Nanobody substitutions against the UPF0122 protein GX082_06655

The target is the UPF0122 protein GX082_06655 from Eubacteriales.

Target sequence: MDMKEVVRIGLLMDLYENLLTERQRDIMHQYINEDFSLNEISELTGVTRQAAHDTVKKSIHRLERFEKALGLIKHNDELRQKLKNIKEKLNDAGVRIADKELDELISEI

Starting nanobody, numbered sequentially rather than by an antibody scheme: QVQLQESGGGLVQAGGSLRLSCAASGSTFSFNVMGWYRQAPGKQRELVAVISSGRPLYADSVKGRFTISRDNAKNTVYLQMDSLRPEDTAVYYCNAAGGEDGEVEYWGQGTQVTVSS

None of these binders has been made or tested, so every structure and binding effect is a prediction.

Could Ala59 to Tyr with Glu103 to Tyr boost binding? The binder's Ala59, in CDR2, grazes target Leu70, while its Glu103, in CDR3, rests against target Arg23 and hydrogen-bonds to Thr55. No, predicted binding falls sharply, and the starting design remains the running best. No reliable pose emerges, so the new contacts are unknown and neither substitution can be blamed alone.

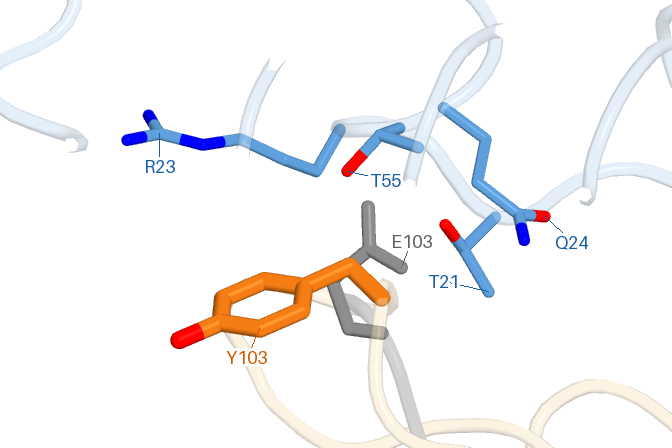
Glu103 to Tyr, with the old side chain gray, the new one orange, and target Thr21, Arg23, Gln24 and Thr55 blue. Only one of the repeated predictions is pictured each time, with dashes for its possible hydrogen bonds; the description keeps to bonds found in a majority of the models.

Is Asn32 to Asp with Val104 to Gly likely to harm binding? The binder's Asn32, in CDR1, brushes target Leu20, Glu22 and Arg25, and its Val104, in CDR3, has no lasting contact. No, the pair is predicted to help, and both are carried forward. Asp32 settles against target Thr21 and Glu22 and hydrogen-bonds to the Glu22 backbone, while binder Ser52 loses its packing against target Asn18. The closer fit may outweigh having like charges near each other, though Gly104 could also contribute.

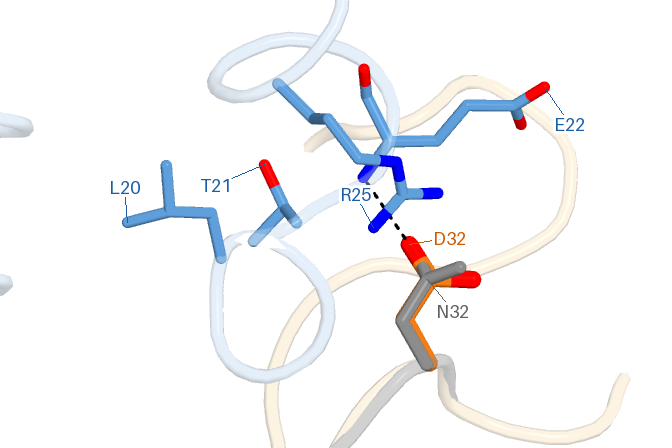
Asn32 to Asp, with target Leu20, Thr21, Glu22 and Arg25.

In which direction does Arg55 to Ser push binding, given that this CDR2 arginine has no stable contact with the target? Upward, by prediction, and Ser55 joins the running best. Serine finds no steady partner either, so the contacts do not explain the gain.

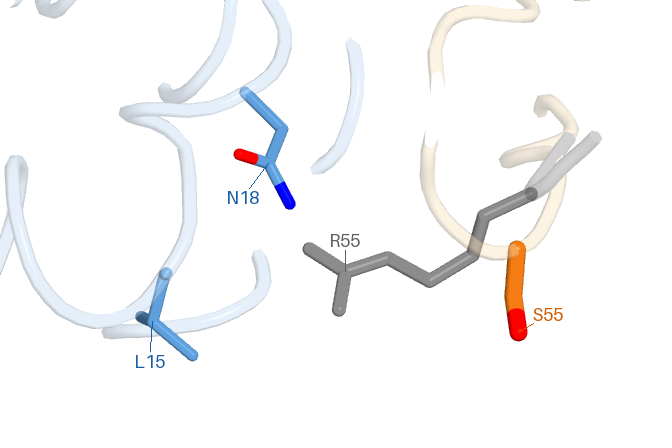
Arg55 to Ser, with target Leu15 and Asn18.

Does Tyr58 to Phe with Ala97 to Met make the nanobody bind better? Its Tyr58, in CDR2, just reaches target Leu70, and its Ala97, in CDR3, skims target Thr21 and Arg62. No, it is predicted to bind far worse, and both are dropped. Phe58 keeps the faint contact, while Met97 presses against both of alanine's neighbours. Either the missing hydroxyl or the bulk of methionine could be responsible.

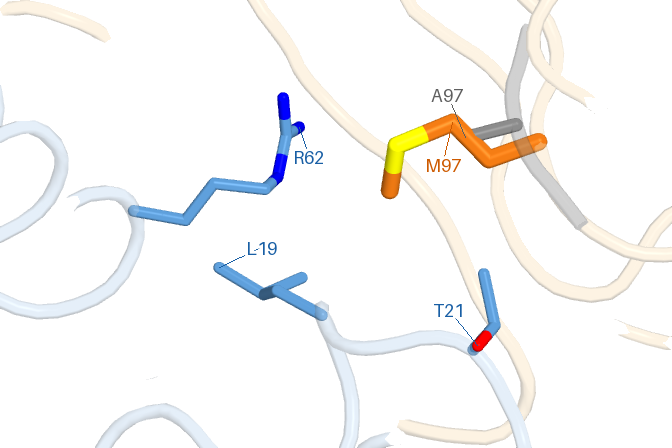
Ala97 to Met, with target Leu19, Thr21 and Arg62.

Would swapping the running best for a design with Tyr58 to Trp and Gly102 to Trp improve binding? Binder Tyr58 grazes target Leu70, and the backbone of Gly102, in CDR3, hydrogen-bonds to target Thr21. No, this is a large predicted setback, and neither is kept. Trp58 still only grazes Leu70, Trp102 holds no contact, and binder Glu103 loses the salt bridge it makes with target Arg23 in the running best. The lost polar contacts may matter, but so may the loss of tyrosine.

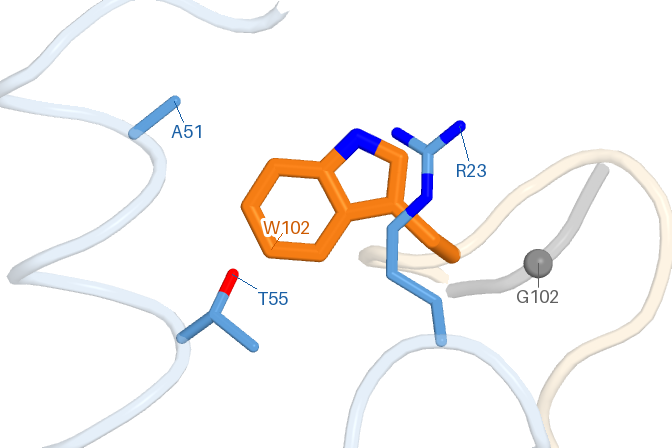
Gly102 to Trp, with target Arg23, Ala51 and Thr55.

Would Leu57 to Ile with Glu100 to Ala strengthen the binder's grip? Its Leu57, in CDR2, nestles among target Tyr16, Leu19, Leu70 and Leu72, whereas its Glu100, in CDR3, has no regular partner. No, the modelled grip weakens, and the running best stands. Ile57 keeps Leu19 and Leu70 but loses Tyr16 and Leu72, and Ala100 stays unengaged. Binder Glu103 trades its salt bridge with target Arg23 for packing and a hydrogen bond at Thr55, and binder Glu105 gains a salt bridge with target Arg65. Isoleucine branches nearer the backbone and may cover the hydrophobic patch less well, though its effect is not isolated.

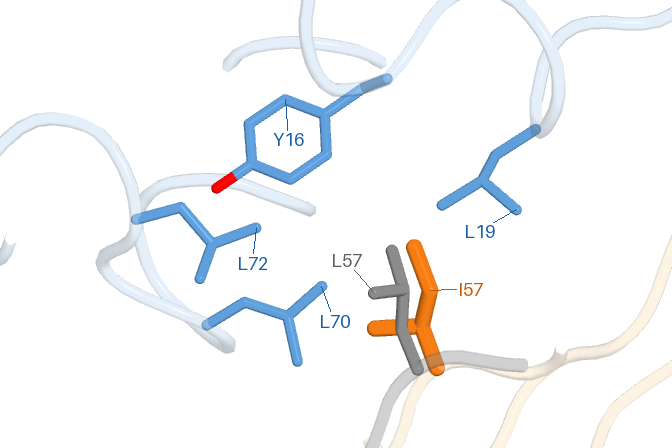
Leu57 to Ile, with target Tyr16, Leu19, Leu70 and Leu72.

Could Tyr58 to Leu alone boost binding, where the binder's tyrosine only brushes target Leu70? No, predicted binding drops steeply, so tyrosine stays. Leu58 makes the same light contact, but its neighbour Leu57 loses hold of target Leu72. This suggests that Tyr58 acts indirectly, perhaps by supporting the shape of CDR2.

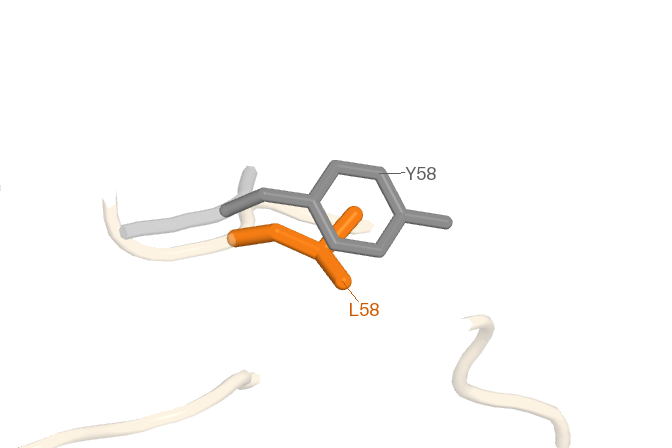
Tyr58 to Leu, with no target residue near enough to draw.

Is Ser52 to Gly likely to harm binding? In the running best, this CDR2 serine again lies against target Asn18 and hydrogen-bonds to its backbone. No, the substitution is predicted to be beneficial, and it is carried forward. Gly52 only skims target Asn18 and Leu19, but binder Ser53 now hydrogen-bonds to Asn18, including backbone to backbone. Glycine's small size and flexibility plausibly let the loop settle where Ser53 can take over.

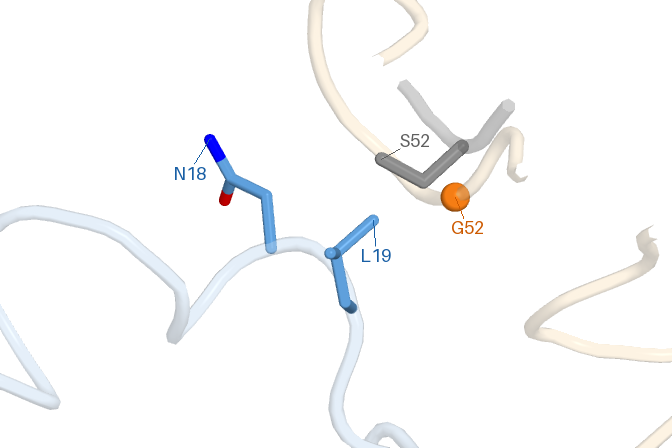
Ser52 to Gly, with target Asn18 and Leu19.

In which direction does Ser53 to Asp with Ala59 to Phe push binding? Binder Ser53 rests on and hydrogen-bonds to target Asn18, and binder Ala59 lightly touches target Leu70. Far downward, by prediction, and both are discarded. There is no dependable pose from which to read contacts. Aspartate may disrupt the bonding to Asn18, but both designs with an aromatic ring at binder position 59 lack a clear pose, hinting that bulk fits poorly there.

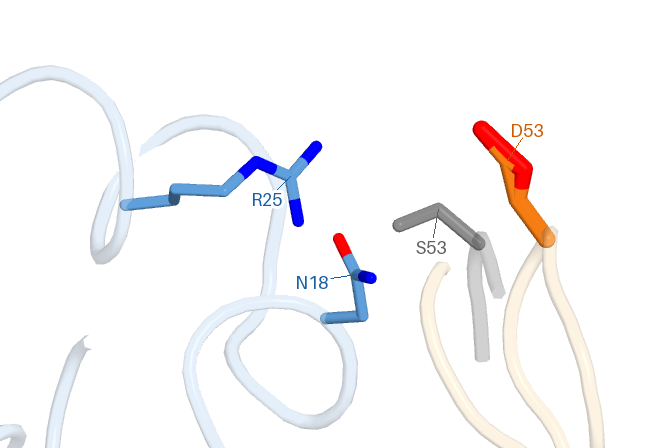
Ser53 to Asp, laid onto the earlier design's pose, with target Asn18 and Arg25.

Does Gly102 to Phe make the nanobody bind better, given that the glycine backbone hydrogen-bonds to target Thr21? No, predicted binding stays about the same, and glycine is retained. Phe102 has no lasting contact, and binder Glu105 loses its salt bridge with target Arg62. Binder Glu103, however, picks up a hydrogen bond to Thr21, which may offset the losses.

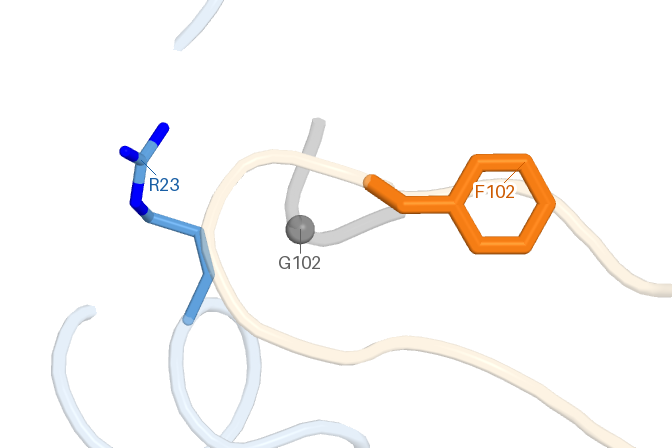
Gly102 to Phe, with target Arg23.

Would swapping the running best for the Glu100 to Gly design be an improvement, when this binder glutamate has no steady target partner? No, it is predicted to be a lateral move and is not adopted. Glycine is equally unengaged, so the side chain here seems to matter little. That points tentatively to Leu57 to Ile as the costly half of the earlier pair.

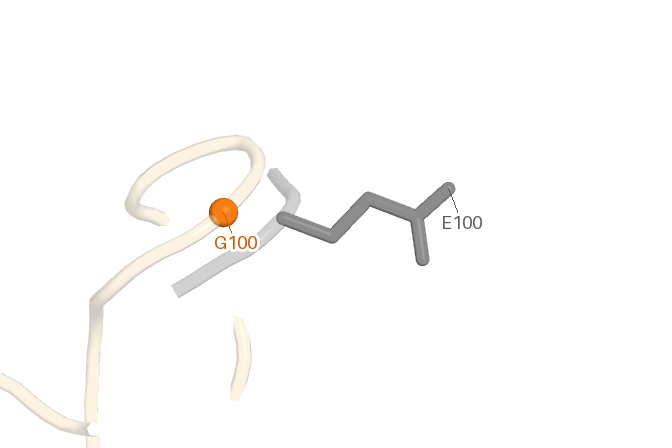
Glu100 to Gly, with no target residue near enough to draw.

Would Tyr58 to Val strengthen the grip, at a binder position that just reaches target Leu70? No, the computed grip weakens, and tyrosine remains. Valine touches Leu70 just as lightly, so the contacts do not explain the loss. Every design replacing Tyr58 fares worse, which fits a structural role within the binder.

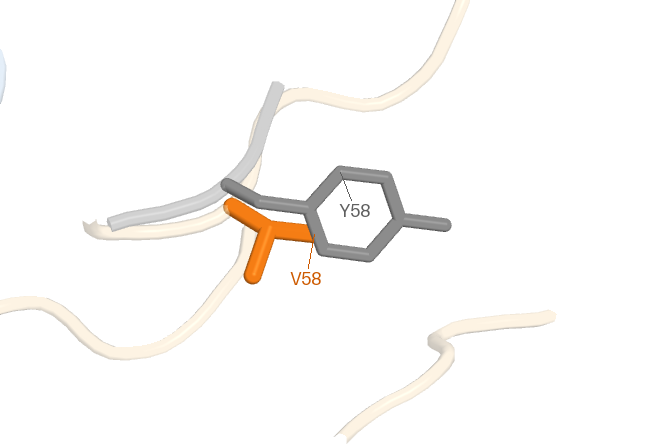
Tyr58 to Val, with no target residue near enough to draw.

Could Val33 to Leu boost binding, where the CDR1 valine sits against target Leu19? No, it is expected to reduce binding greatly, and valine is kept. Leu33 sits against Leu19 too, so the contacts give no clear cause. The longer side chain may be too large for the space.

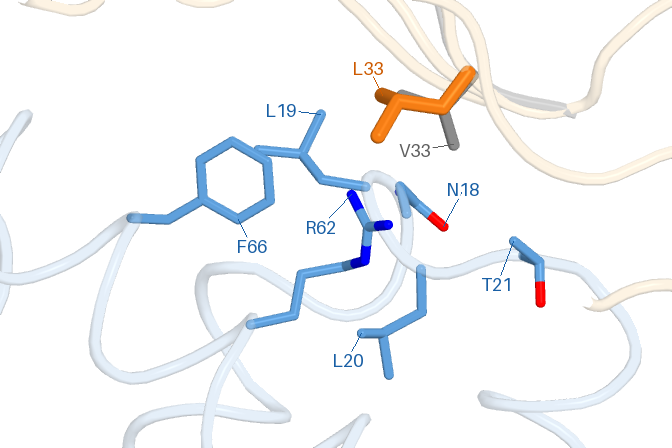
Val33 to Leu, with target Asn18, Leu19, Leu20, Thr21, Arg62 and Phe66.

Is Asp32 to Asn likely to harm binding? Binder Asp32 lies against target Thr21 and Glu22 and hydrogen-bonds to the Glu22 backbone, close to that residue's negative charge. Yes, it is predicted to be harmful, and aspartate stays. Asn32 keeps the packing and the hydrogen bond while removing the like charge, so these contacts do not account for the drop. The reversal does suggest that Asp32 contributes to the earlier gain it shares with Gly104.

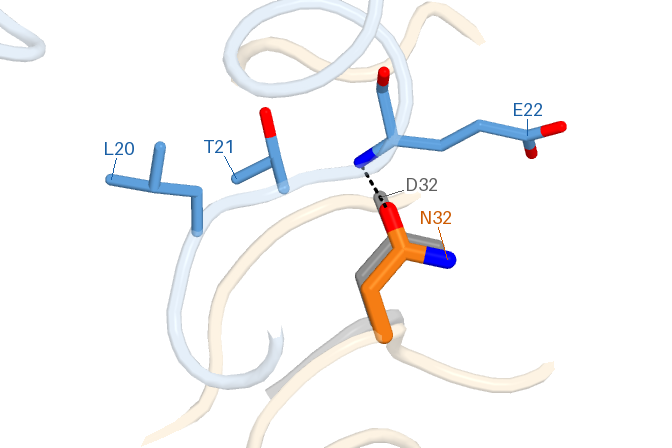
Asp32 to Asn, with target Leu20, Thr21 and Glu22.

In which direction does Glu103 to Pro push binding, now that this binder glutamate hydrogen-bonds to target Thr55 and forms a salt bridge with Lys58? Downward, according to the prediction, and the running best is unchanged. Pro103 has no stable contact. Its side chain offers neither charge nor hydrogen bonding, which probably explains the loss, and its ring may also constrain the loop.

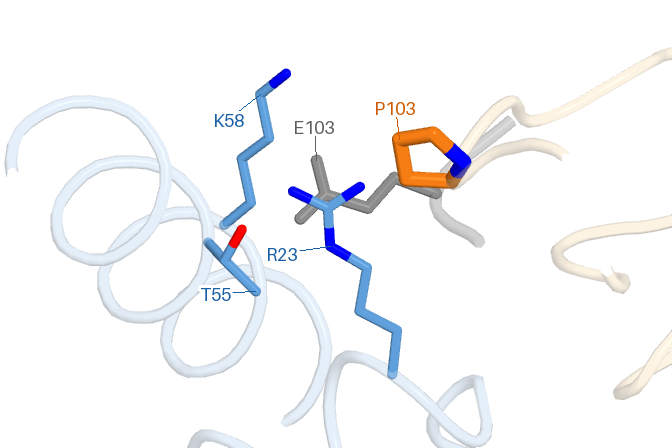
Glu103 to Pro, with target Arg23, Thr55 and Lys58.

Does Asp32 to Asn with Glu103 to Gly make the nanobody bind better? Its Asp32 engages target Thr21 and Glu22, and its Glu103 holds target Thr55 and Lys58. No, predicted binding is far worse, and neither is kept. Asn32 retains only its packing against Thr21, and Gly103 has no steady partner. Weakening CDR1 and CDR3 contacts together may explain the size of the fall.

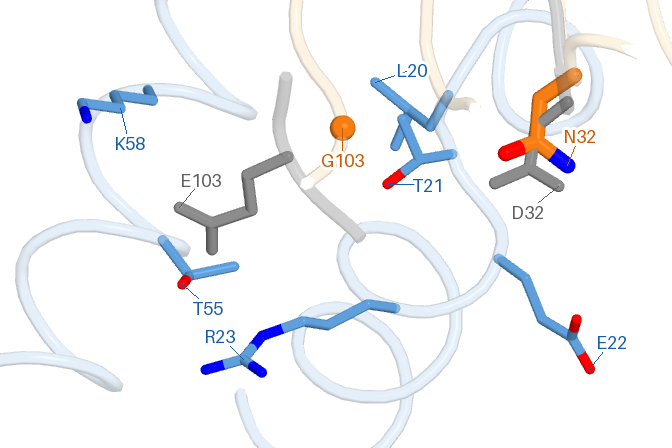
Asp32 to Asn and Glu103 to Gly, with target Leu20, Thr21, Glu22, Arg23, Thr55 and Lys58.

The best design overall carries Asn32 to Asp, Ser52 to Gly, Arg55 to Ser and Val104 to Gly. It is predicted to bind far better than the starting nanobody, with moderate confidence in the modelled interface.

Final sequence: QVQLQESGGGLVQAGGSLRLSCAASGSTFSFDVMGWYRQAPGKQRELVAVIGSGSPLYADSVKGRFTISRDNAKNTVYLQMDSLRPEDTAVYYCNAAGGEDGEGEYWGQGTQVTVSS

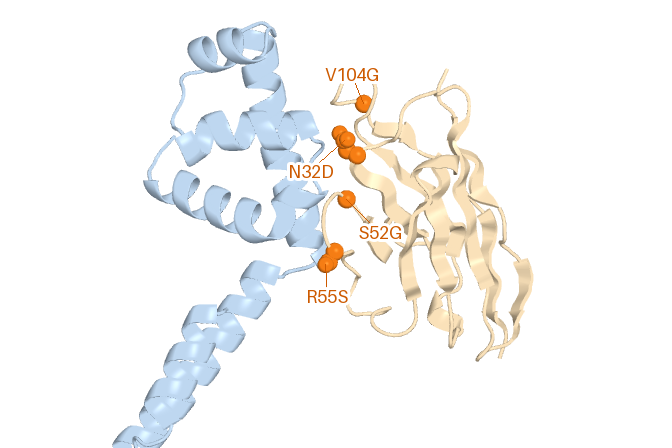
The final complex, with the target pale blue, the binder pale orange and the side chains that differ from the start as orange spheres.

The predictions favor a binder that covers the target's hydrophobic patch of Tyr16, Leu19, Phe66, Ala69, Leu70 and Leu72 with aliphatic side chains. Binder Val33, Leu47, Val50 and Leu57 do this, with valine preferred to leucine at 33 and leucine probably preferred to isoleucine at 57.

Around that patch, they favor polar contacts: binder Asp32 against target Thr21 and Glu22, and Gly52 beside a Ser53 that hydrogen-bonds to target Asn18. In CDR3, the Gly102 backbone bonds to target Thr21, though that contact seems replaceable. Acidic side chains suit the nearby basic surface, with binder Glu103 reaching target Thr55 and Lys58, and binder Glu105 reaching target Arg62 and Arg65.

The predictions also favor Ser55 and Tyr58 in the binder, despite their having little or no direct contact. They weigh against replacing Tyr58, enlarging Val33, removing the acid at 32 or 103 and, less certainly, placing an aromatic ring at 59.